Target: Flavodoxin-like domain-containing protein, from Peptostreptococcaceae
Target sequence: MRTLIIYSSKTGNTKKMAYGIYEGLKDEYDLNIEDMDNIKDLSILDDYDTLVVGFWIDKGTANSLAKKFIKNIKNKNIALFATLGADPSSKHGQDVIKNMNRLADKSNCLIEVGIYNGLVDPKLLEKLKTKPPLFLPKPILNKMISSGEKSREPNEEDINDAIVRFSKALKKVS
Starting binder sequence: GVEEYFERALERYSVEELAEAMEEIFDGALALALQVDPDDEERVFEVIREFLRRHGVEVDEEDFRRFARALLRLVRALKQ

This is the structural model for those sequences.
Amino acid sequence: MRTLIIYSSKTGNTKKMAYGIYEGLKDEYDLNIEDMDNIKDLSILDDYDTLVVGFWIDKGTANSLAKKFIKNIKNKNIALFATLGADPSSKHGQDVIKNMNRLADKSNCLIEVGIYNGLVDPKLLEKLKTKPPLFLPKPILNKMISSGEKSREPNEEDINDAIVRFSKALKKVS
Amino acid sequence: GVEEYFERALERYSVEELAEAMEEIFDGALALALQVDPDDEERVFEVIREFLRRHGVEVDEEDFRRFARALLRLVRALKQ
């Protein structure tokens, strides 16, 4: 069994998770890792039985590149992970998981889904503070800034959780 | 109103998700307004109103007109 880890990352959170998973599992499994932007031709997927696909969350679901990529995968074992600039255990996090479960074509076997913390881009927060949108009420603006400042990068506990969960999922299909 | 709309949005989206959605709405409204004669204010407002409605943005008439006039000023500045 050969597995490919594929990630789409905007500000580094998803990349950090992807390499953490790769480093934790590469000695036990036949693994490669690739940036989704480097995949120009899906024929590369023919070499792999299982895909671990990582992305960041945009409007409650996978970012556009990842959503399109996942939609075109057929007849694979698929594990999904995402980084989220909000609390993964929140109602929003639960809705994200539901949306992630619907991403892959039914020809695939979805073997695991996980979501983890991601740091909200500090440049975005600075832009909100210095150039707030015209019609955004100040109480809402302040809440957005406060929530963003509470965000964090993935940590060792997040990466270890992903290693354990994805290792368990990979064993079930090997 | 508009504040309640954003309160509900923050229950369903992260800060980044909401900020990007707002930017997309602004860019889309601007793109449509640029296709209309800026001297035809009522048509500019009509185009913006329909765009916001289609994207589920619920604002009262006062907030809408404030937004639409600001956008119209930007359109006029960009066309000089």
């Amino acid at each position: 069994m050969r597995t490919l880890i594929i990630y789409s990352s905007k500000t580094g959170n998803t990349k950090k998770m992807a390499y953490g998973i790769y480093e934790g599992l590469k000695d036990e499994y036949d693994l490669n890792i690739e940036d989704m932007d480097n995949i120009k031709d899906l024929s590369i997927l023919d070499d792999y039985d299982t895909l671990v696909v990582g992305f960041w969350i945009d409007k409650g679901t996978a970012n556009s590149l990842a959503k399109k990529f996942i939609k075109n995968i057929k007849n694979k074992n698929i594990a999904l992970f995402a980084t989220l600039g909000a609390d993964p255990s929140s109602k929003h996090g639960q809705d994200v998981i539901k949306n992630m479960n619907r991403l892959a074509d039914k020809s695939n076997c979805l073997i695991e889904v996980g979501i983890y913390n991601g740091l909200v881009d500090p440049k975005l927060l600075e832009k909100l503070k210095t150039k707030p949108p015209l019609f955004l009420p100040k109480p809402i603006l302040n809440k957005m800034i406060s929530s963003g400042e509470k965000s964090r990068e993935p940590n060792e506990e997040d990466i270890n959780d992903a290693i354990v969960r994805f290792s368990k999922a990979l064993k079930k299909v090997s | 109103g508009v504040e309640e709309y954003f309160e509900r949005a923050l229950e369903r989206y992260s800060v980044e998700e909401l900020a990007e959605a707002m930017e997309e709405i602004f860019d889309g409204a601007l793109a449509l307004a640029l296709q209309v004669d800026p001297d035809d204010e009522e048509r500019v407002f009509e185009v913006i109103r329909e765009f916001l409605r289609r994207h589920g943005v619920e604002v009262d008439e006062e907030d809408f007109r404030r937004f639409a006039r600001a956008l119209l000023r930007l359109v006029r500045a960009l066309k000089q």

Every structure and every binding effect described here is computed; none has been measured in the laboratory.

The first mutant is built on the starting design, which serves as the baseline, and carries V15Q, E20G and F67I. In the baseline, binder V15 in helix 2 lies against target M144 and S147, E20 in the same helix forms a salt bridge with target K10, and F67 in helix 4 packs against target F135. V15Q, E20G, F67I and predicted binding to the target: downward, by a wide margin. The model no longer places the mutant reliably, so no new contacts can be read. A likely contributor is E20G, since glycine has no side chain with which to answer the charge of K10. The baseline is unchanged.

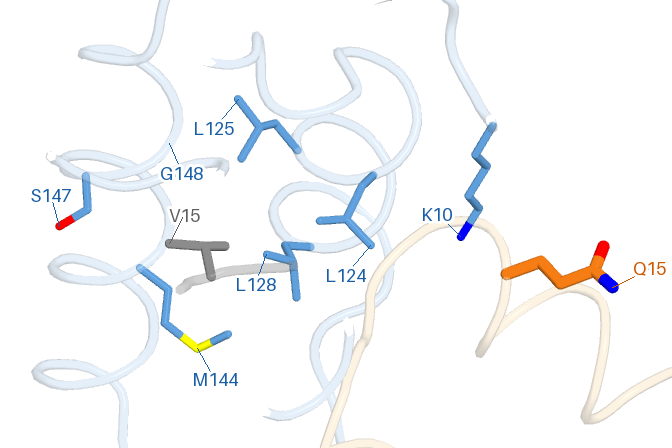
Binder V15Q, old side chain gray and new one orange, laid onto the earlier design's pose, with target residues including L124, M144 and S147 in blue. Dashes in these pictures mark polar contacts in a single prediction; the text goes by what most predictions agree on, which may be fewer bonds.

The second mutant combines F6M and F67I. Binder F6, in helix 1, sits among target F135, L136, P137 and I140; F67 again meets F135 from helix 4. The model says F6M with F67I weakens the interface with the target. No dependable arrangement emerges for either new side chain. Both substitutions remove an aromatic ring from a greasy, partly aromatic surface, which may explain the loss, though the pair cannot be separated. The baseline stays as it was.

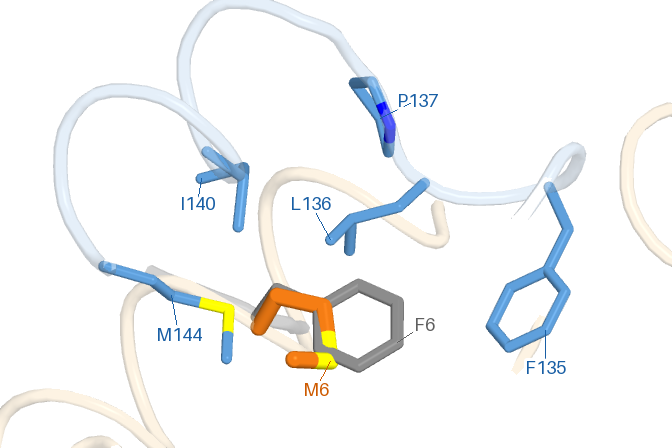
Binder F6M with target residues F135, L136, P137, I140 and M144.

Next come E11L and E24Q. Binder E11, in helix 1, only grazes target H92, whereas E24, in helix 2, forms a salt bridge with target K59. E11L with E24Q / the target: predicted unfavorable. The computed complex is too uncertain to show what L11 or Q24 touches. Glutamine is neutral and cannot keep the salt bridge with K59, a plausible part of the cost. The baseline is kept.

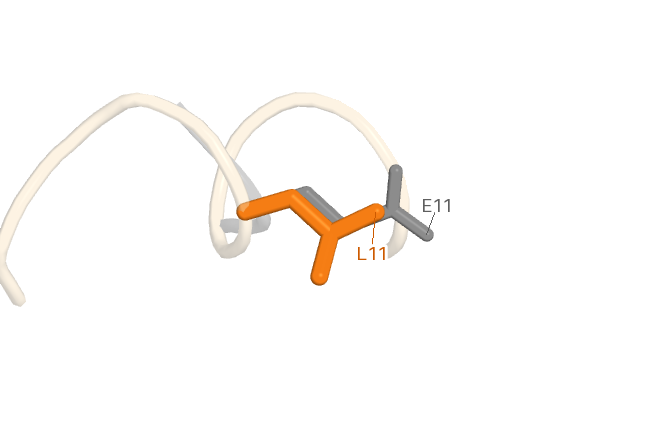
Binder E11L, with no target residue close enough to be drawn.

The next mutant carries E7D and L10M, both in helix 1. Binder E7 packs on target I140 and pairs its charge with K143, while L10 rests on M144. E7D with L10M on the target: probable impairment, by prediction. The contacts of D7 and M10 cannot be assigned with confidence. Aspartate keeps the negative charge but is shorter than glutamate, so it may reach K143 less well; the share owed to L10M is unknown. The baseline does not change.

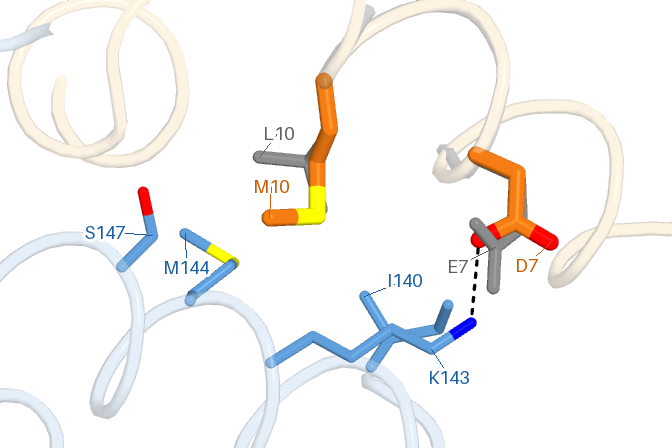
Binder L10M and E7D with target residues I140, K143, M144 and S147.

E16D and A70V follow. Binder E16, in helix 2, packs on target V120 and its side chain hydrogen-bonds to the backbone of D121; A70, in helix 4, has only slight contact with target L134. E16D with A70V and predicted binding to the target: upward. D16 still packs on V120 but gives up the hydrogen bond, and V70 now packs on L134. Elsewhere, S14 gains A86 and F26 gains F135, while E17 loses its packing on K59. Valine's larger hydrophobic side chain probably helps cover L134, although the two substitutions are not tested apart. This mutant becomes the baseline.

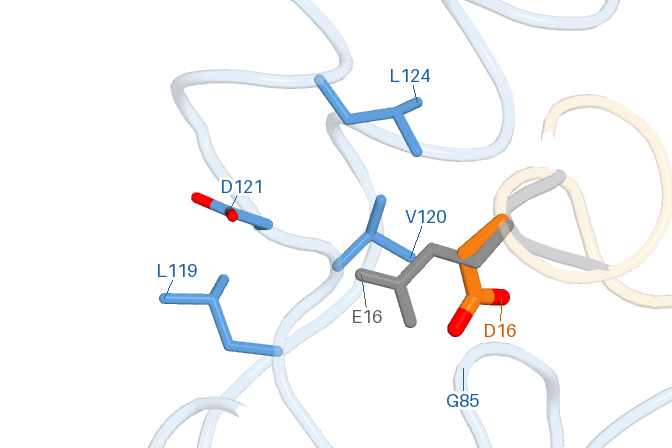
Binder E16D with target residues G85, L119, V120, D121 and L124.

On the new baseline, the next mutant combines V2M, L18V, A19V and V59L. Binder V2, in helix 1, packs on target P137; in helix 2, L18 packs on M144 and A19 on L124. V59 lies in a loop without a steady target contact. The model says this set strengthens the interface with the target. M2 reaches F135 as well as P137, V19 covers L128 as well as L124, and V18 keeps only a light touch on M144. L59 remains without a steady contact. R66 gains packing on F135 and a side-chain hydrogen bond to its backbone, while F6 loses F135 and P137 and M22 loses M144. The bulkier side chains at 2 and 19 plausibly add hydrophobic cover, but the credit belongs to the set. It is carried forward as the baseline.

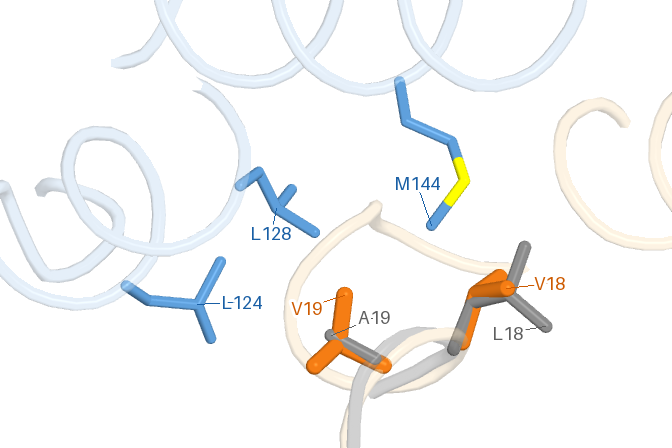
Binder A19V and L18V with target residues L124, L128 and M144.

Now E7Q, E17I, M22Y and E24V are made together. Binder E7 holds a salt bridge with target K143. E17, in helix 2, packs on I57 and D58, and its side chain hydrogen-bonds to H92 and to the backbone of K59 and G60. M22 packs on F135 and L136, and E24 pairs with K59 while lying close to the like charge of D58. E7Q, E17I, M22Y and E24V / the target: predicted strongly unfavorable. The modelled interface dissolves into uncertainty. Three acidic side chains become neutral at once, which probably costs pairing with K143 and K59, though no single substitution can be blamed. The baseline stands.

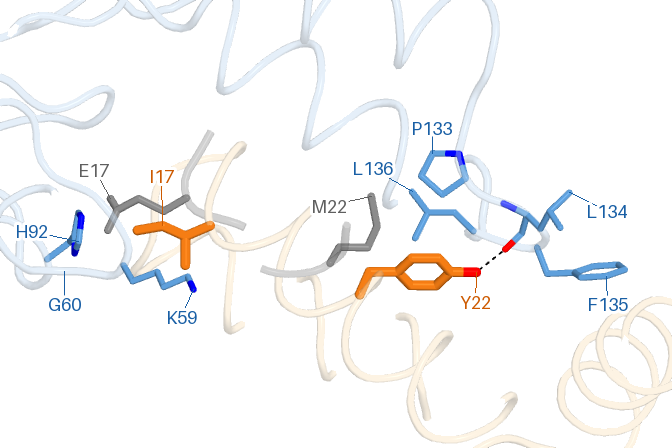
Binder E17I and M22Y with target residues including K59, G60, H92, F135 and L136.

The following mutant has R12K, E17W, M22Q and R66Y. Binder R12 uses its backbone, not its side chain, to hydrogen-bond to target H92. E17 and M22 hold the contacts just described, and R66, in helix 4, packs on F135 and hydrogen-bonds to its backbone. R12K, E17W, M22Q and R66Y on the target: probable impairment, predicted to be large. No trustworthy set of replacement contacts appears. Tryptophan is bulky and uncharged where E17 is slim and acidic, a likely mismatch beside K59 and H92. The baseline is retained.

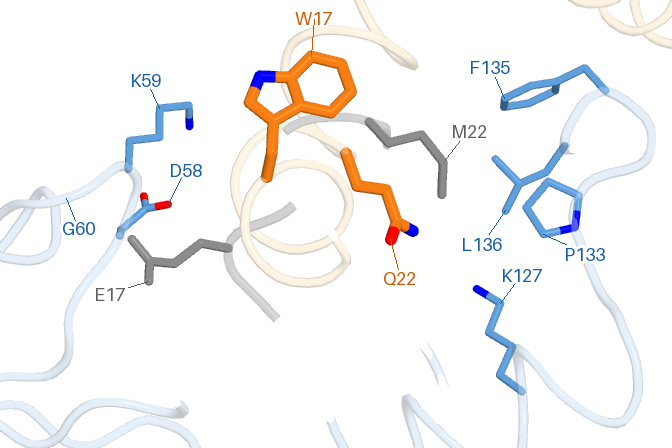
Binder E17W and M22Q, laid onto the earlier design's pose, with target residues including D58, K59, G60, F135 and L136.

L10W and V18P come next. Binder L10 packs on target K143 and M144, while V18, in helix 2, makes only light contact with M144. L10W with V18P and predicted binding to the target: downward, and sharply so. The model cannot settle where the mutant sits. Proline fits poorly inside a helix, so V18P may disturb helix 2 itself; what L10W adds to the damage is unclear. The baseline remains in place.

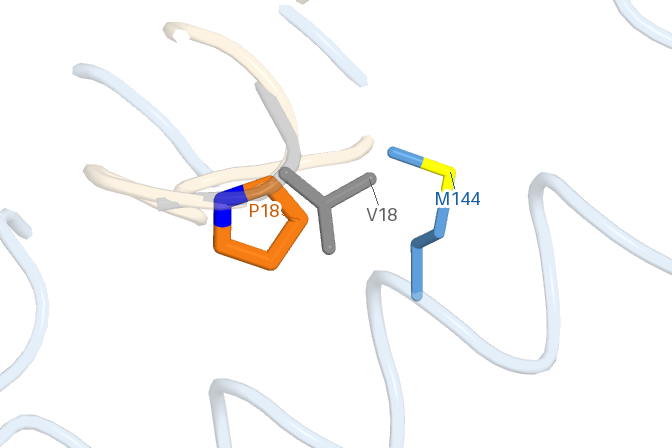
Binder V18P, laid onto the earlier design's pose, with target residue M144.

The next mutant joins L10I, D16G, M22L and R66K. Binder L10 packs on target K143 and M144, D16 on V120, and M22 on F135 and L136; R66 packs on F135 and hydrogen-bonds to its backbone. The model says these four substitutions greatly weaken the interface with the target. None of the new side chains has a contact that can be trusted. Three of the changes are chemically mild; D16G is the exception, because glycine removes the side chain and tends to loosen a helix. That makes it a suspect, not a proven cause. The baseline is unaltered.

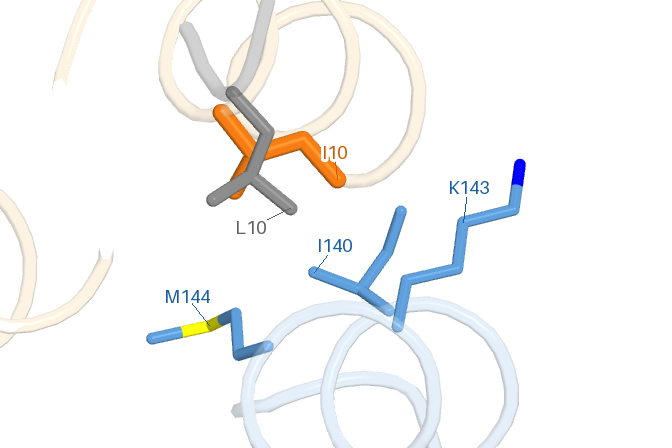
Binder L10I with target residues I140, K143 and M144.

D16M, E17Q and F26M are then combined, all in helix 2. Binder D16 packs on target V120, F26 packs on F135, and E17 packs on I57 and D58 while hydrogen-bonding to H92 and to the backbone of K59 and G60. D16M, E17Q and F26M / the target: predicted highly unfavorable. The new contacts stay unresolved. Glutamine is close to glutamate in size but has no charge, so the negative charge at 17 may matter; the other two changes could contribute. The baseline is not replaced.

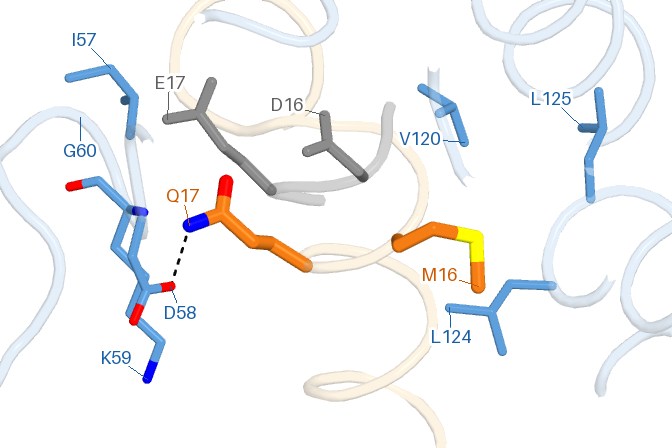
Binder E17Q and D16M with target residues including I57, D58, K59, G60 and V120.

Another mutant pairs E17Q with F6L and V19H. Binder F6 packs on target L136 and I140, V19 packs on L124 and L128, and E17 has the same contacts as before. F6L, E17Q and V19H on the target: probable impairment, large by prediction. Again the computed pose is too unsure to read. Histidine is more polar than valine and probably suits the two leucines less well, but the mutant does not isolate that effect. The baseline carries on.

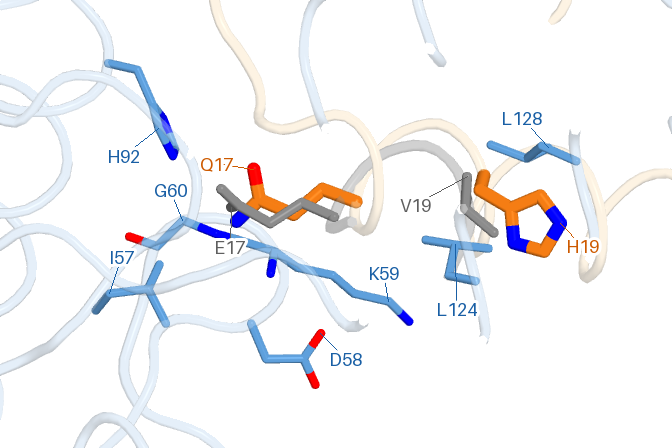
Binder E17Q and V19H with target residues including K59, G60, H92, L124 and L128.

E3V and Y5L, both in helix 1, are next. Binder E3 packs on target I140, and Y5 has no steady target contact. E3V with Y5L and predicted binding to the target: upward. V3 packs on P137 as well as I140, L5 still lacks a steady contact, and M22 gains P133. A hydrophobic valine probably suits P137 and I140 better than a charged glutamate, although Y5L may also play a part. This mutant is the new baseline.

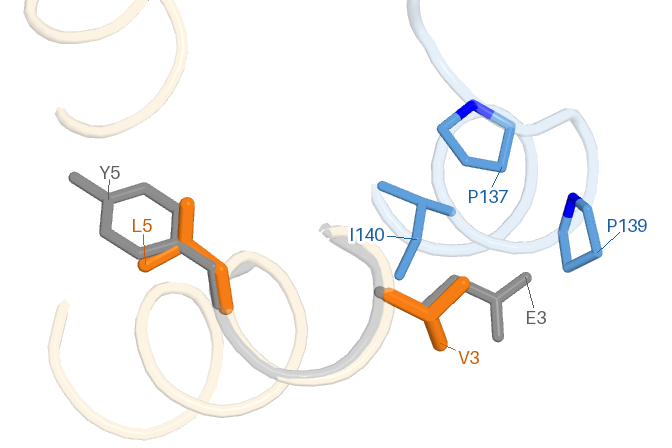
Binder E3V and Y5L with target residues P137, P139 and I140.

On it are placed V57I, R66H and L74E. Binder R66 packs on target F135, while V57, in a loop, and L74, in helix 4, make no steady target contact. The model says V57I, R66H and L74E together strengthen the interface with the target. H66 keeps the packing on F135 and its side chain hydrogen-bonds to the backbone of L134; I57 and E74 still touch nothing steadily, and F6 loses M144. Histidine is both aromatic and polar, which may let it serve both contacts, but the gain is shared by three substitutions. The baseline moves to this mutant.

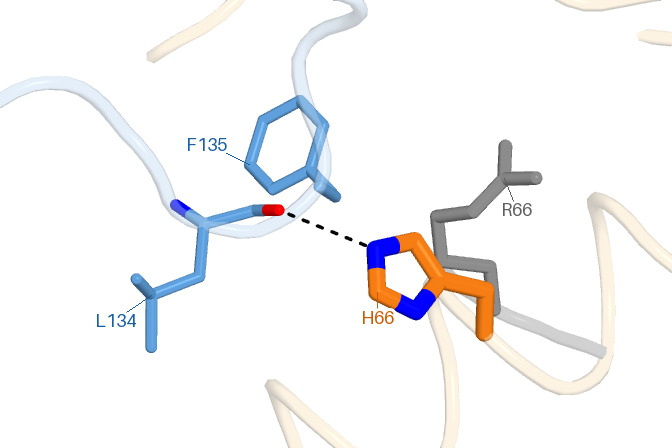
Binder R66H with target residues L134 and F135.

The next set is V3Q, Y13Q, E17D and E24W. Binder V3 now packs on target P137, and Y13, in the loop between helices 1 and 2, packs on K59 and G60. E17 keeps its packing and hydrogen bonds around I57 to G60 and H92, and E24 its salt bridge with K59, near D58. V3Q, Y13Q, E17D and E24W / the target: predicted very unfavorable. The model offers no firm position for the new side chains. Aspartate retains the charge of E17 but is shorter, so it may not span the same partners; the other three changes cloud the reading. The baseline holds.

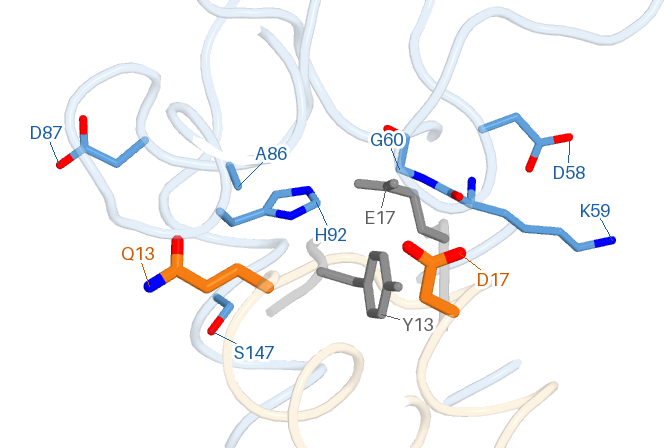
Binder E17D and Y13Q with target residues including D58, K59, G60 and H92.

F6W, E7F, M22V and E23N are tried together. Binder F6 packs on target L136 and I140, E7 lies only lightly against I140 and K143, M22 packs on P133, F135 and L136, and E23, in helix 2, forms a salt bridge with K127. F6W, E7F, M22V and E23N on the target: probable impairment, and a large one in the prediction. Replacement contacts cannot be identified. Asparagine is neutral and so cannot keep the salt bridge with K127, one likely loss among several possible ones. The baseline remains.

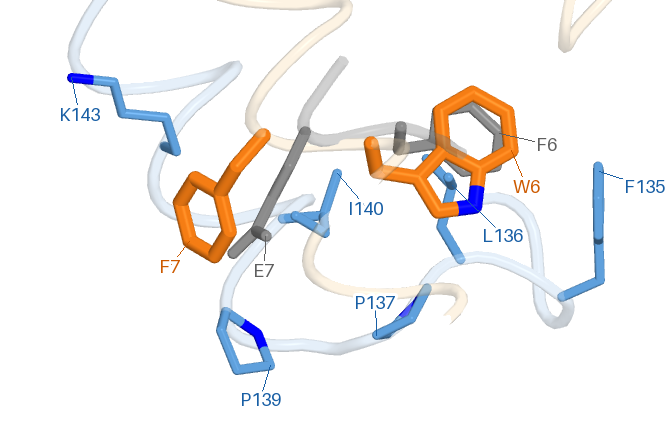
Binder F6W and E7F with target residues including F135, L136, I140 and K143.

E20S and V75A form the next mutant. Binder E20 makes a salt bridge with target K10, and V75, in helix 4, has no steady target contact. E20S with V75A and predicted binding to the target: no clear change. S20 hydrogen-bonds to D58 instead of pairing with K10, and A75 remains without a steady contact. The new hydrogen bond may offset the lost salt bridge. With no predicted gain, the baseline is kept.

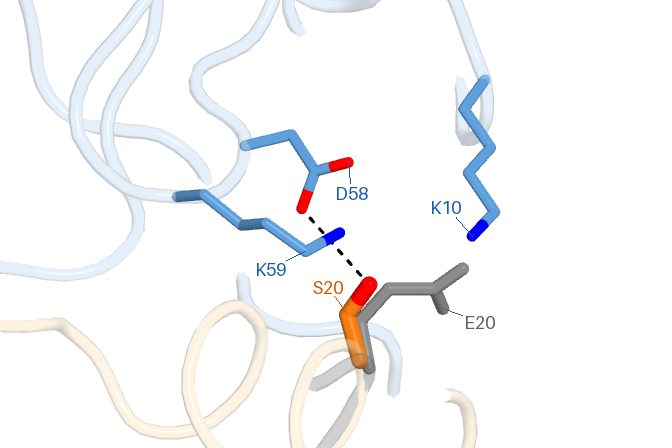
Binder E20S with target residues K10, D58 and K59.

The best design overall is therefore the baseline set by V57I, R66H and L74E, which also carries the earlier accepted substitutions. It is predicted to bind far better than the starting design.

Final binder sequence: GMVELFERALERYSVDEVVEAMEEIFDGALALALQVDPDDEERVFEVIREFLRRHGIELDEEDFRHFARVLLREVRALKQ

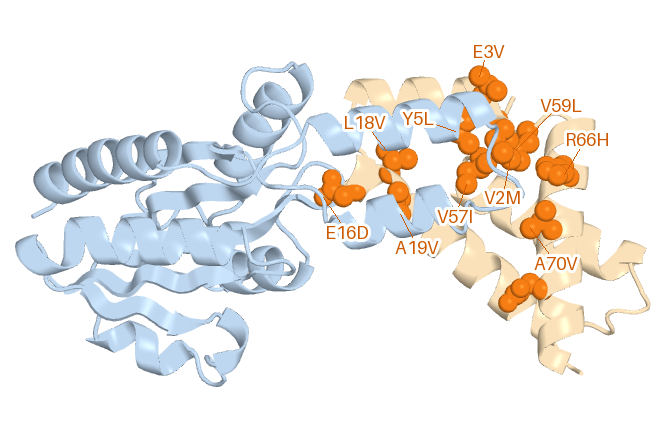
The whole final complex, with the target in pale blue, the binder in pale orange and the side chains that differ from the start as orange spheres.

Taken together, the predictions favor a binder that sets hydrophobic side chains against the target's P133 to P137 stretch and its nearby helices, with acidic side chains facing its lysines. Binder positions 2 and 3 do well with methionine and valine near P137, position 19 with valine against L124 and L128, and position 70 with valine on L134. At position 6, phenylalanine is the safest choice: methionine, leucine and tryptophan all appear in weakened mutants. Leucine at 10 and methionine at 22 are likewise best kept, since even hydrophobic replacements fall in losing sets. The same caution covers F26 and F67, which meet F135. Histidine at 66 joins a favorable set, whereas tyrosine and lysine there appear only in unfavorable ones.

Glutamate at 17 looks most demanding: isoleucine, tryptophan, glutamine and aspartate all occur in strongly weakened mutants, consistent with a need for both its charge and its length. Glutamates at 7, 23 and 24 are worth keeping opposite K143, K127 and K59. Position 20 is more tolerant, as serine appears neutral there, while glycine occurs only in a losing set. Aspartate is accepted at 16, but methionine and glycine are not supported. Proline within helix 2 is best avoided. Because the substitutions are always tested in groups, these are preferences for each position, not measured contributions.